Designing a nanobody against a Streptomycetaceae response regulator

An aspartate at the end of a helix stands out among the leucines, alanines and arginines of this site on the target, a DNA-binding response regulator from Streptomycetaceae. All structures and binding effects described here are computed predictions, not experimental findings.

Target sequence: MQSATLHRVPHEGAAAPPAPQPAVGLLAPEEQRLLLLLADGLPLDAIARRLCTSSRTLRRRIRVLCDRIGVRTPLQAAVWAARRGLI

Starting nanobody: QVQLVESGGGLVQPGGSLRLSCAASRSISDISLMGWYRQAPGKERESVASHIKGLGIYYADSVKGRFTISRDNAKNTVYLQMNSLKPEDTAVYYCTTHEPGGLDLSWGQGTQVTVSS

Predicted complex (target, then binder):
Amino acid sequence: MQSATLHRVPHEGAAAPPAPQPAVGLLAPEEQRLLLLLADGLPLDAIARRLCTSSRTLRRRIRVLCDRIGVRTPLQAAVWAARRGLI
Amino acid sequence: QVQLVESGGGLVQPGGSLRLSCAASRSISDISLMGWYRQAPGKERESVASHIKGLGIYYADSVKGRFTISRDNAKNTVYLQMNSLKPEDTAVYYCTTHEPGGLDLSWGQGTQVTVSS
Repeated sequence: MQSATLHRVPHEGAAAPPAPQPAVGLLAPEEQRLLLLLADGLPLDAIARRLCTSSRTLRRRIRVLCDRIGVRTPLQAAVWAARRGLI
Repeated sequence: QVQLVESGGGLVQPGGSLRLSCAASRSISDISLMGWYRQAPGKERESVASHIKGLGIYYADSVKGRFTISRDNAKNTVYLQMNSLKPEDTAVYYCTTHEPGGLDLSWGQGTQVTVSS
């Protein structure tokens, strides 16, 4: 079952320090694969084929990723990841 | 699939230098990402340096100014020049590459670097 839903209880929850949280900006494996293929300079339809998904679904995943990390373009996402050693 | 073999590790005193080499089994001239990771005992593997063609070079804060990544396409080899070594640089160092179109990074077997007096 999905227990990735975090019930964060800030300071007032009297919580012991939680287990180390994932680093801010950690990429899921699928996101890392996407960014590596983008860094290769492959067109989006070729990336979609390699990831076994549609071009429409791929563009949505790119938009979600960019929104999550605070950038506007796939190139900016690759730069963001490269600067953090995530790719 | 590219095979990677690291070499150049060893025992060195603090303040010393080592040059790691990573020989690739095929041409690296069209490989867009080359990098180095390290893992110390009991710690998670961390990125040390990487070069993504067109996007630039990354260095971890702990090694900036001391380590330099480079490549020699004629020899199909990637290098990590490590200067001013410290005991905290002790780790197994792994070379990585991304083959164009591949789904994951390729990894070498690692080479041990030990910095001790």

Residues are numbered sequentially along each chain, not by an antibody scheme. Substitutions are always in the binder, and each trial is compared with the parent sequence, the best design so far.

At the start, binder S32 (CDR1), H98 and the G101 backbone (both CDR3) hydrogen-bond to that aspartate, target D40. Binder L103, D104 and L105 meet target R33 or L36, while CDR2 lies against the target's C-terminal stretch.

Problem: How does H98W compare with the starting sequence in affinity?

Solution: It is predicted to fall short. Histidine lies against target L36 and D40, hydrogen-bonding to D40 and the L36 backbone. The variant cannot be placed reliably, so disruption of those bonds is only a possible cause.

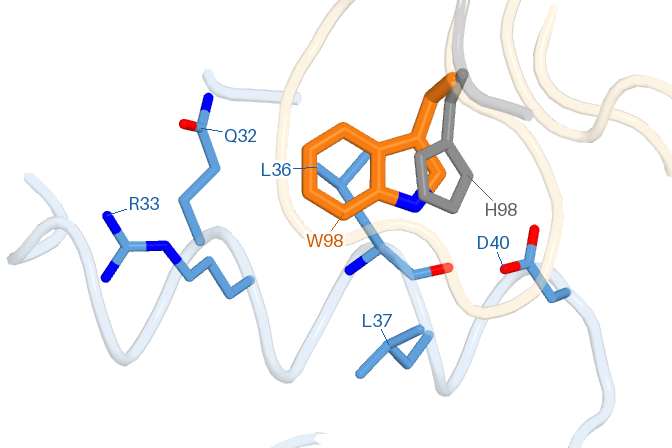
H98W laid onto the parent pose near target R33, L36 and D40, with the old side chain gray, the new one orange and target residues blue. Here and below, any dashes link polar atoms that lie close in one sampled model; the text goes by what most predictions agree on, which may be fewer bonds.

Problem: Estimate whether Y58N improves, impairs or maintains binding.

Solution: It likely maintains it, and the parent sequence stays. This CDR2 tyrosine rests on target R83 and G85. The asparagine variant's pose is uncertain, so contacts do not explain the tolerance.

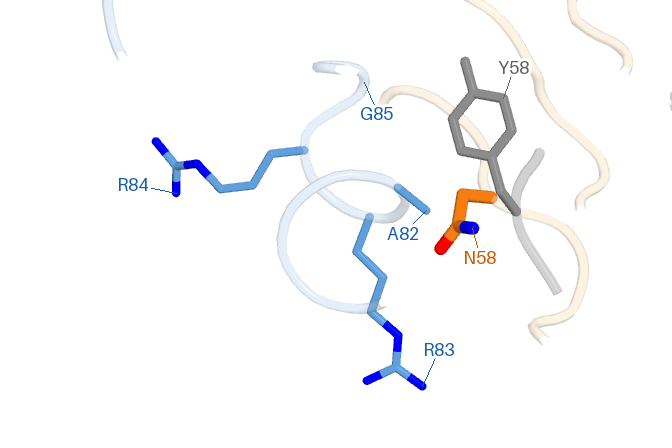
Y58N beside target A82, R83 and G85.

Problem: Could you tell me whether Y58A+D104E+L105E improves affinity?

Solution: No, predicted affinity drops. The trial removes the ring on target R83, lengthens the acid paired with target R33, and puts a charge where leucine meets target L36. No dependable pose emerges, and no single substitution can be blamed.

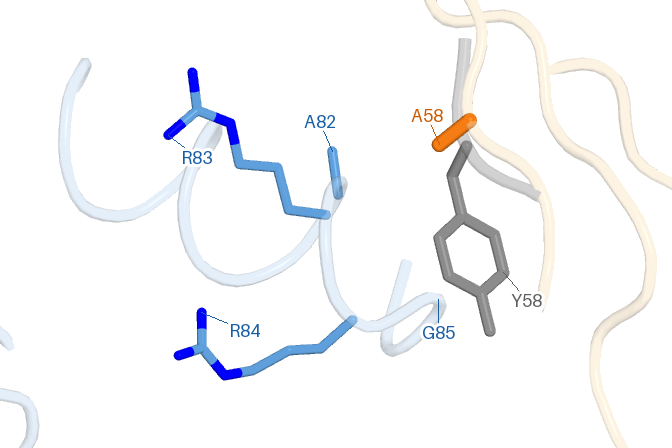
Y58A laid onto the parent pose near target R83 and G85.

Problem: Does Y58F reduce binding?

Solution: No, it increases predicted binding and enters the parent sequence. Without its hydroxyl, the ring keeps target R83 and trades G85 for A82, whose methyl group plausibly suits a less polar neighbor.

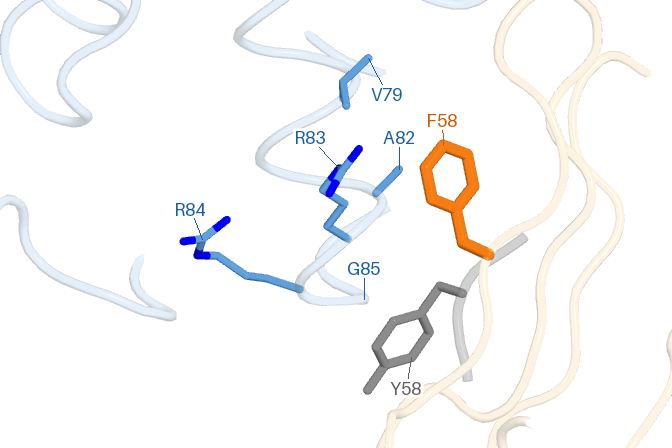
Y58F beside target A82, R83 and G85.

Problem: How does K53R+G101T+L105D compare with the parent sequence?

Solution: It falls far short in predicted affinity, with no reliable pose. Binder K53 only grazes target A39, but the G101 backbone bonds to target D40 and R50, and L105 covers target L36. Disturbing either CDR3 contact could be costly, though the effects cannot be separated.

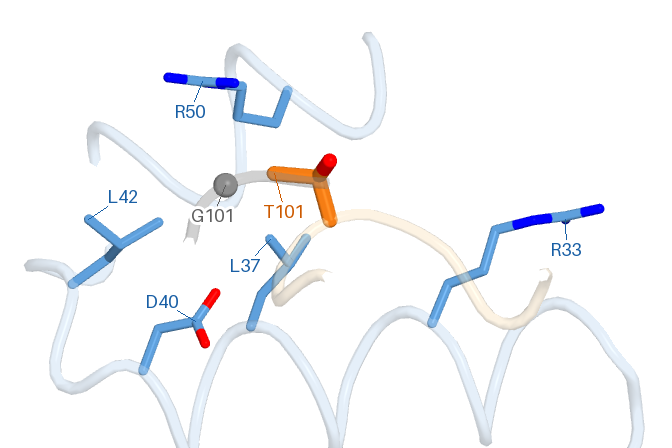
G101T laid onto the parent pose near target D40 and R50.

Problem: Estimate the effect of L103R on binding.

Solution: It likely impairs it. In this parent, the leucine lightly brushes target R33, L36, L37, R50 and L51. The target arginines may repel another positive charge, although the variant's placement is unresolved.

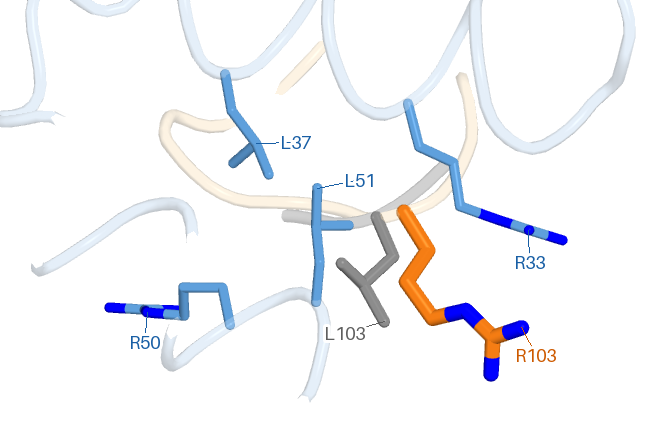
L103R laid onto the parent pose near target R33, L37 and R50.

Problem: Would L103Y+D104N improve affinity?

Solution: No, computed affinity drops, and the pose is uncertain. Asparagine lacks the charge behind the salt bridge from binder D104 to target R33, but the bulkier tyrosine could also be responsible.

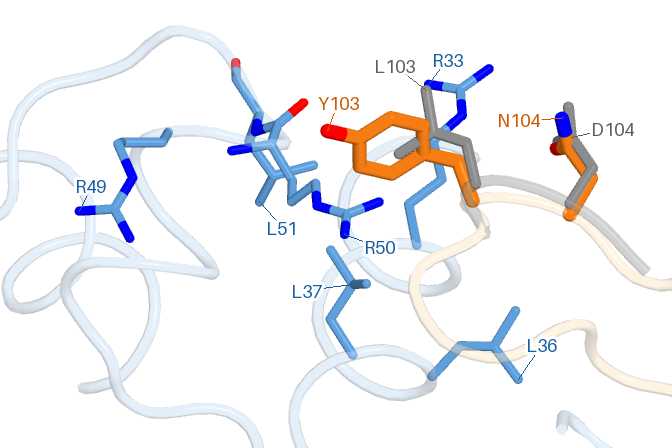
L103Y+D104N laid onto the parent pose near target R33, L37 and R50.

Problem: Does P100R weaken binding?

Solution: No, it strengthens modelled binding and is carried forward. The CDR3 proline hardly reaches target D40, whereas arginine lies against that residue and hydrogen-bonds to its backbone. A long hydrogen-bond donor seems useful here.

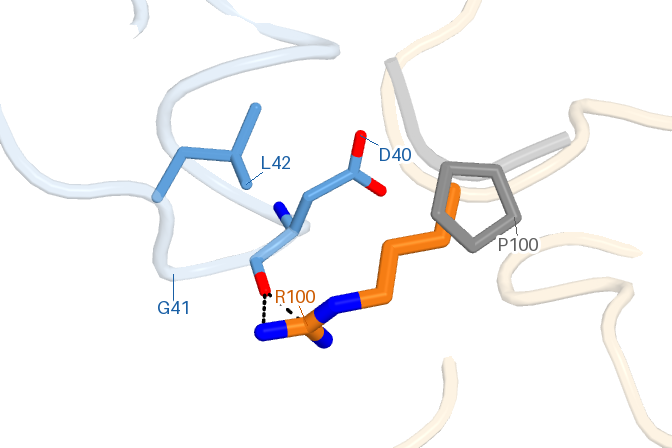
P100R beside target D40, G41 and L42.

Problem: How does G101E measure up against the parent sequence?

Solution: It is predicted to bind far less well, and has no trustworthy pose. Glycine brings its backbone within bonding distance of target D40 and R50. With the loop arranged this way, glutamate may crowd the site or repel D40.

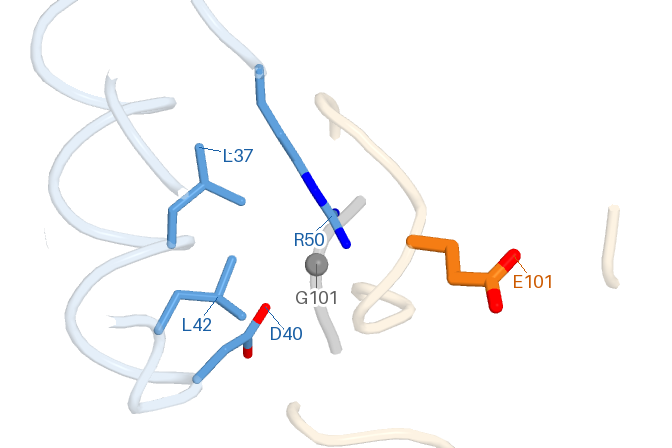
G101E beside target L37, D40 and R50.

Problem: Estimate whether S32T helps, harms or preserves binding.

Solution: It likely preserves it, and is not adopted. Threonine keeps the hydrogen bond to target D40 and adds packing there, while binder L55 gains contact with target L75, all without clear benefit.

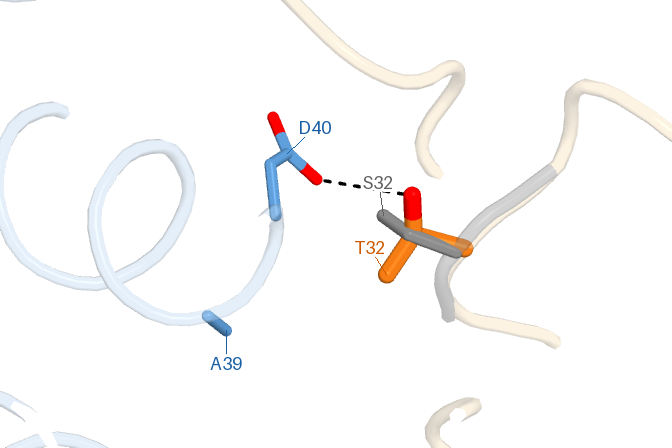
S32T near target A39 and D40, with the old binder laid onto the new pose.

Problem: Can you say whether S32T+G54R improves affinity?

Solution: Yes, predicted affinity improves, and both are kept. The previous trial's contacts recur, and in CDR2 arginine settles against target D40 and G41, where glycine has no steady contact. Since S32T alone changes little, G54R probably supplies the gain, perhaps with threonine's help.

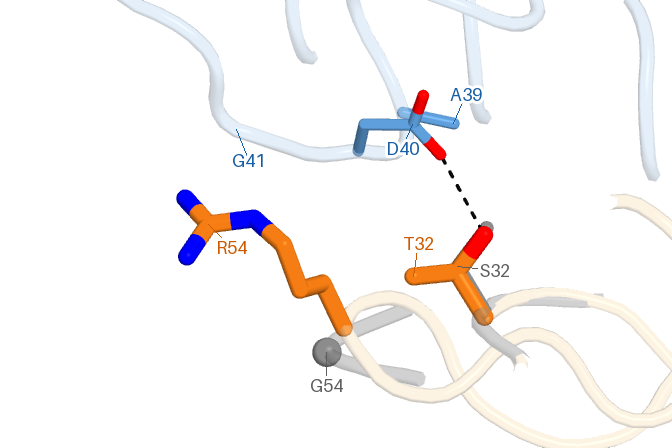
S32T+G54R near target A39, D40 and G41, with the old binder laid onto the new pose.

Problem: Does I57T reduce binding?

Solution: No, predicted binding holds, and the parent sequence stays. Neither side chain at this CDR2 position steadily touches the target. Binder T32 loses its packing against target D40 at no evident cost.

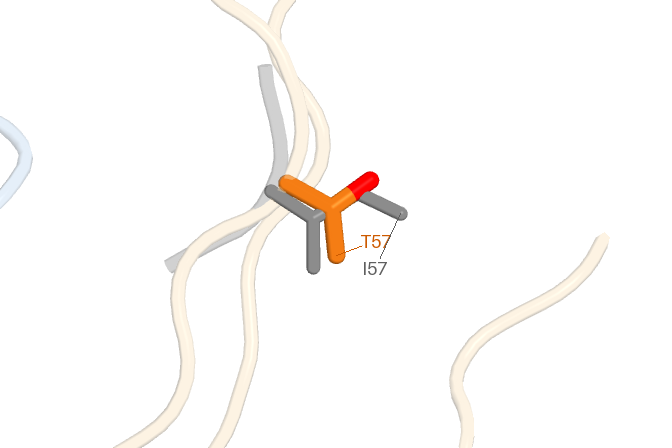
I57T, with no target residue close enough to be drawn.

Problem: How does M34V+H98W+G101E compare with the parent sequence?

Solution: It is predicted to outperform the parent and replaces it. The pose shifts. Binder W98 gives up histidine's bond to target D40 and lies across R33, L36 and L37. Binder E101 loses glycine's backbone bonds and merely skims target R50, while position 34 in CDR1 has no steady contact before or after. Binder K53 now forms a salt bridge with target D40, and binder L33 reaches target L36. Binder L55 leaves target L75 and V79, and binder L105 leaves target L36.

H98W and G101E each hurt alone in earlier parents, so context matters. The shift may give tryptophan a nonpolar surface while lysine takes over at D40, but no one substitution can be credited.

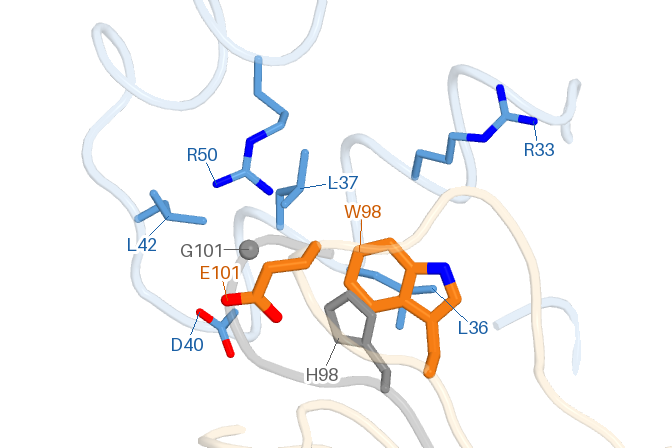
H98W+G101E beside target R33, L36, L37, D40 and R50.

Problem: Estimate what W98Y does to binding.

Solution: It likely maintains it, so tryptophan stays. Tyrosine keeps target L36 but loses R33 and L37, while binder L55 regains target L75. Either ring appears adequate in this setting.

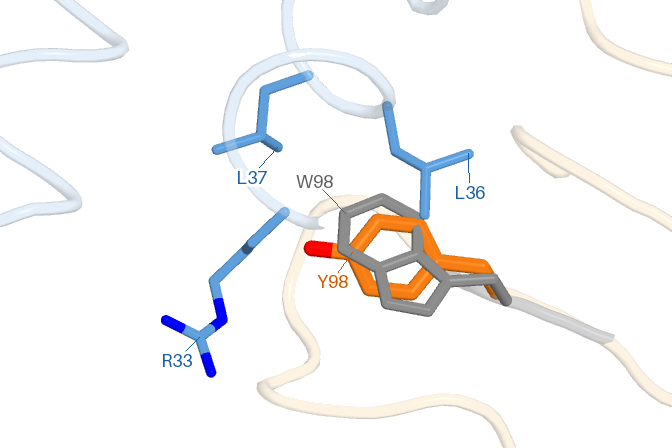
W98Y beside target R33, L36 and L37.

Problem: Could you tell me whether R100I raises affinity?

Solution: No, predicted affinity is steady, and arginine remains. By now it contacts target L42, forms a salt bridge with D40 and bonds through its backbone to R50. Isoleucine instead nestles against target L37, D40 and R50, and this packing may offset the lost polar bonds.

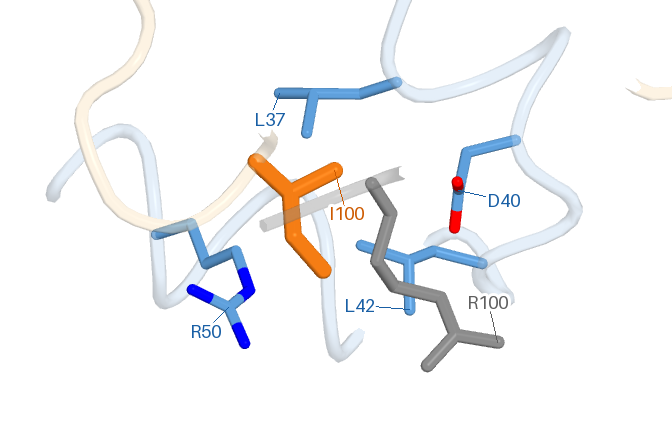
R100I beside target L37, D40, L42 and R50.

Problem: Does L55F reduce binding?

Solution: Yes, it reduces predicted binding. The CDR2 leucine sits on target A39 and A78, and phenylalanine adds L75 and V79, but the pose moves. Binder R54 gains a bond to the target A39 backbone and W98 reaches target D40, while binder K53 loses its salt bridge and binder L33 leaves target L36. The losses apparently outweigh the gains.

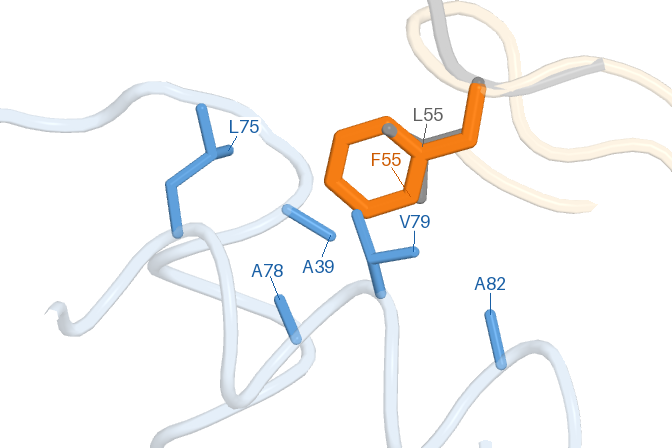
L55F near target A39, L75, A78 and V79, with the old binder laid onto the new pose.

Problem: How does L55Y compare with the parent sequence?

Solution: It falls far short in modelled affinity and cannot be positioned with confidence. The nonpolar patch that leucine covers at target A39 and A78 may accept a ring poorly, and a buried hydroxyl even less.

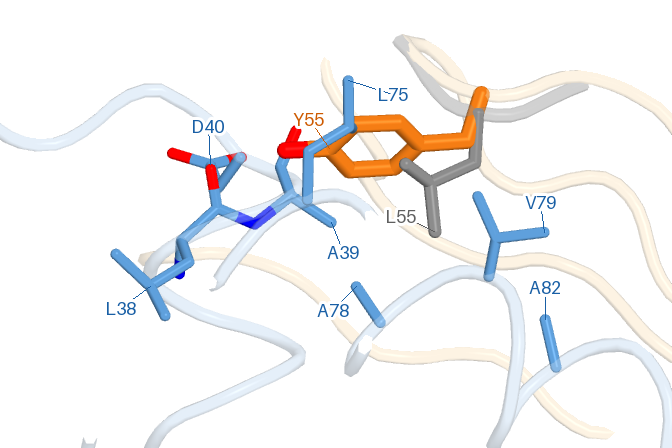
L55Y laid onto the parent pose near target A39, L75 and A78.

Problem: Estimate whether L105Y improves, impairs or maintains binding.

Solution: It likely improves it, and is kept. This CDR3 leucine no longer has a steady contact, and tyrosine just reaches target Q32, L36 and I87. Such faint contacts do not fully explain the gain.

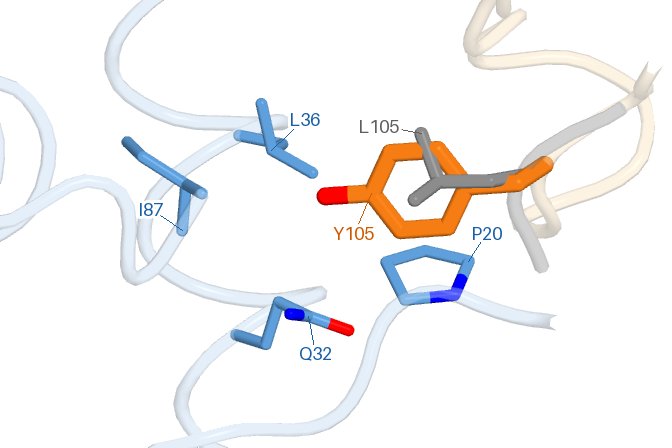
L105Y near target Q32, L36 and I87, with the old binder laid onto the new pose.

Problem: Would F58K improve affinity?

Solution: No, predicted affinity drops sharply, leaving no reliable pose. Phenylalanine rests on target A82 and R83. Lysine removes that ring and may be repelled by the arginine.

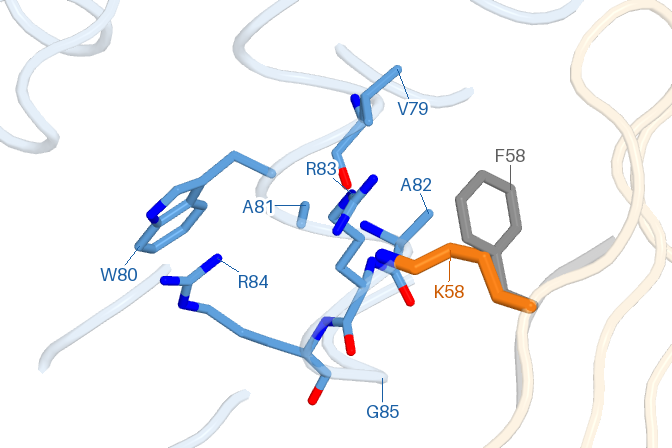
F58K laid onto the parent pose near target A82, R83 and R84.

The best design is S32T+M34V+G54R+Y58F+H98W+P100R+G101E+L105Y. It is predicted to bind far better than the start, with a confidently modelled interface.

Final sequence: QVQLVESGGGLVQPGGSLRLSCAASRSISDITLVGWYRQAPGKERESVASHIKRLGIFYADSVKGRFTISRDNAKNTVYLQMNSLKPEDTAVYYCTTWEREGLDYSWGQGTQVTVSS

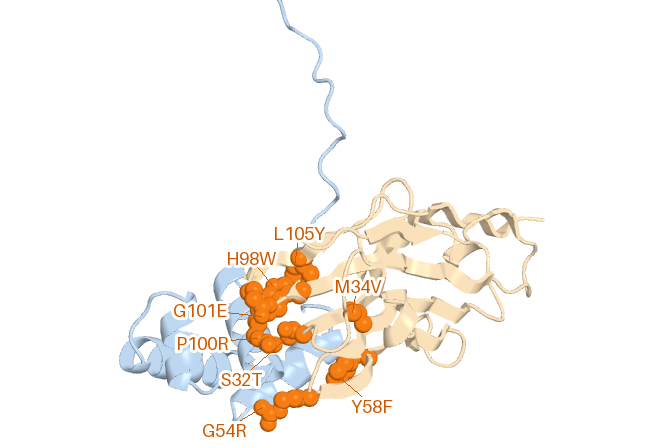
The whole final complex, with the target pale blue, the binder pale orange and side chains that differ from the start as orange spheres.

The predictions favor surrounding target D40 with hydrogen-bond donors and positive charge: binder T32, K53 and R100, with R54 alongside on target A39 and G41. Serine at 32 and isoleucine at 100 do about as well where tested. Along target R33, L36 and L37, they favor nonpolar cover from binder L33, L103 and tryptophan or tyrosine at 98, with tyrosine at 105 on the edge. W98 and E101 are supported only together with V34, in the shifted pose. Toward the target's C-terminus, binder I52, leucine at 55 and phenylalanine at 58 supply the preferred hydrophobic surface.

The predictions argue against aromatic rings at binder position 55, and against positive charge at 58 or 103, both of which face target arginines.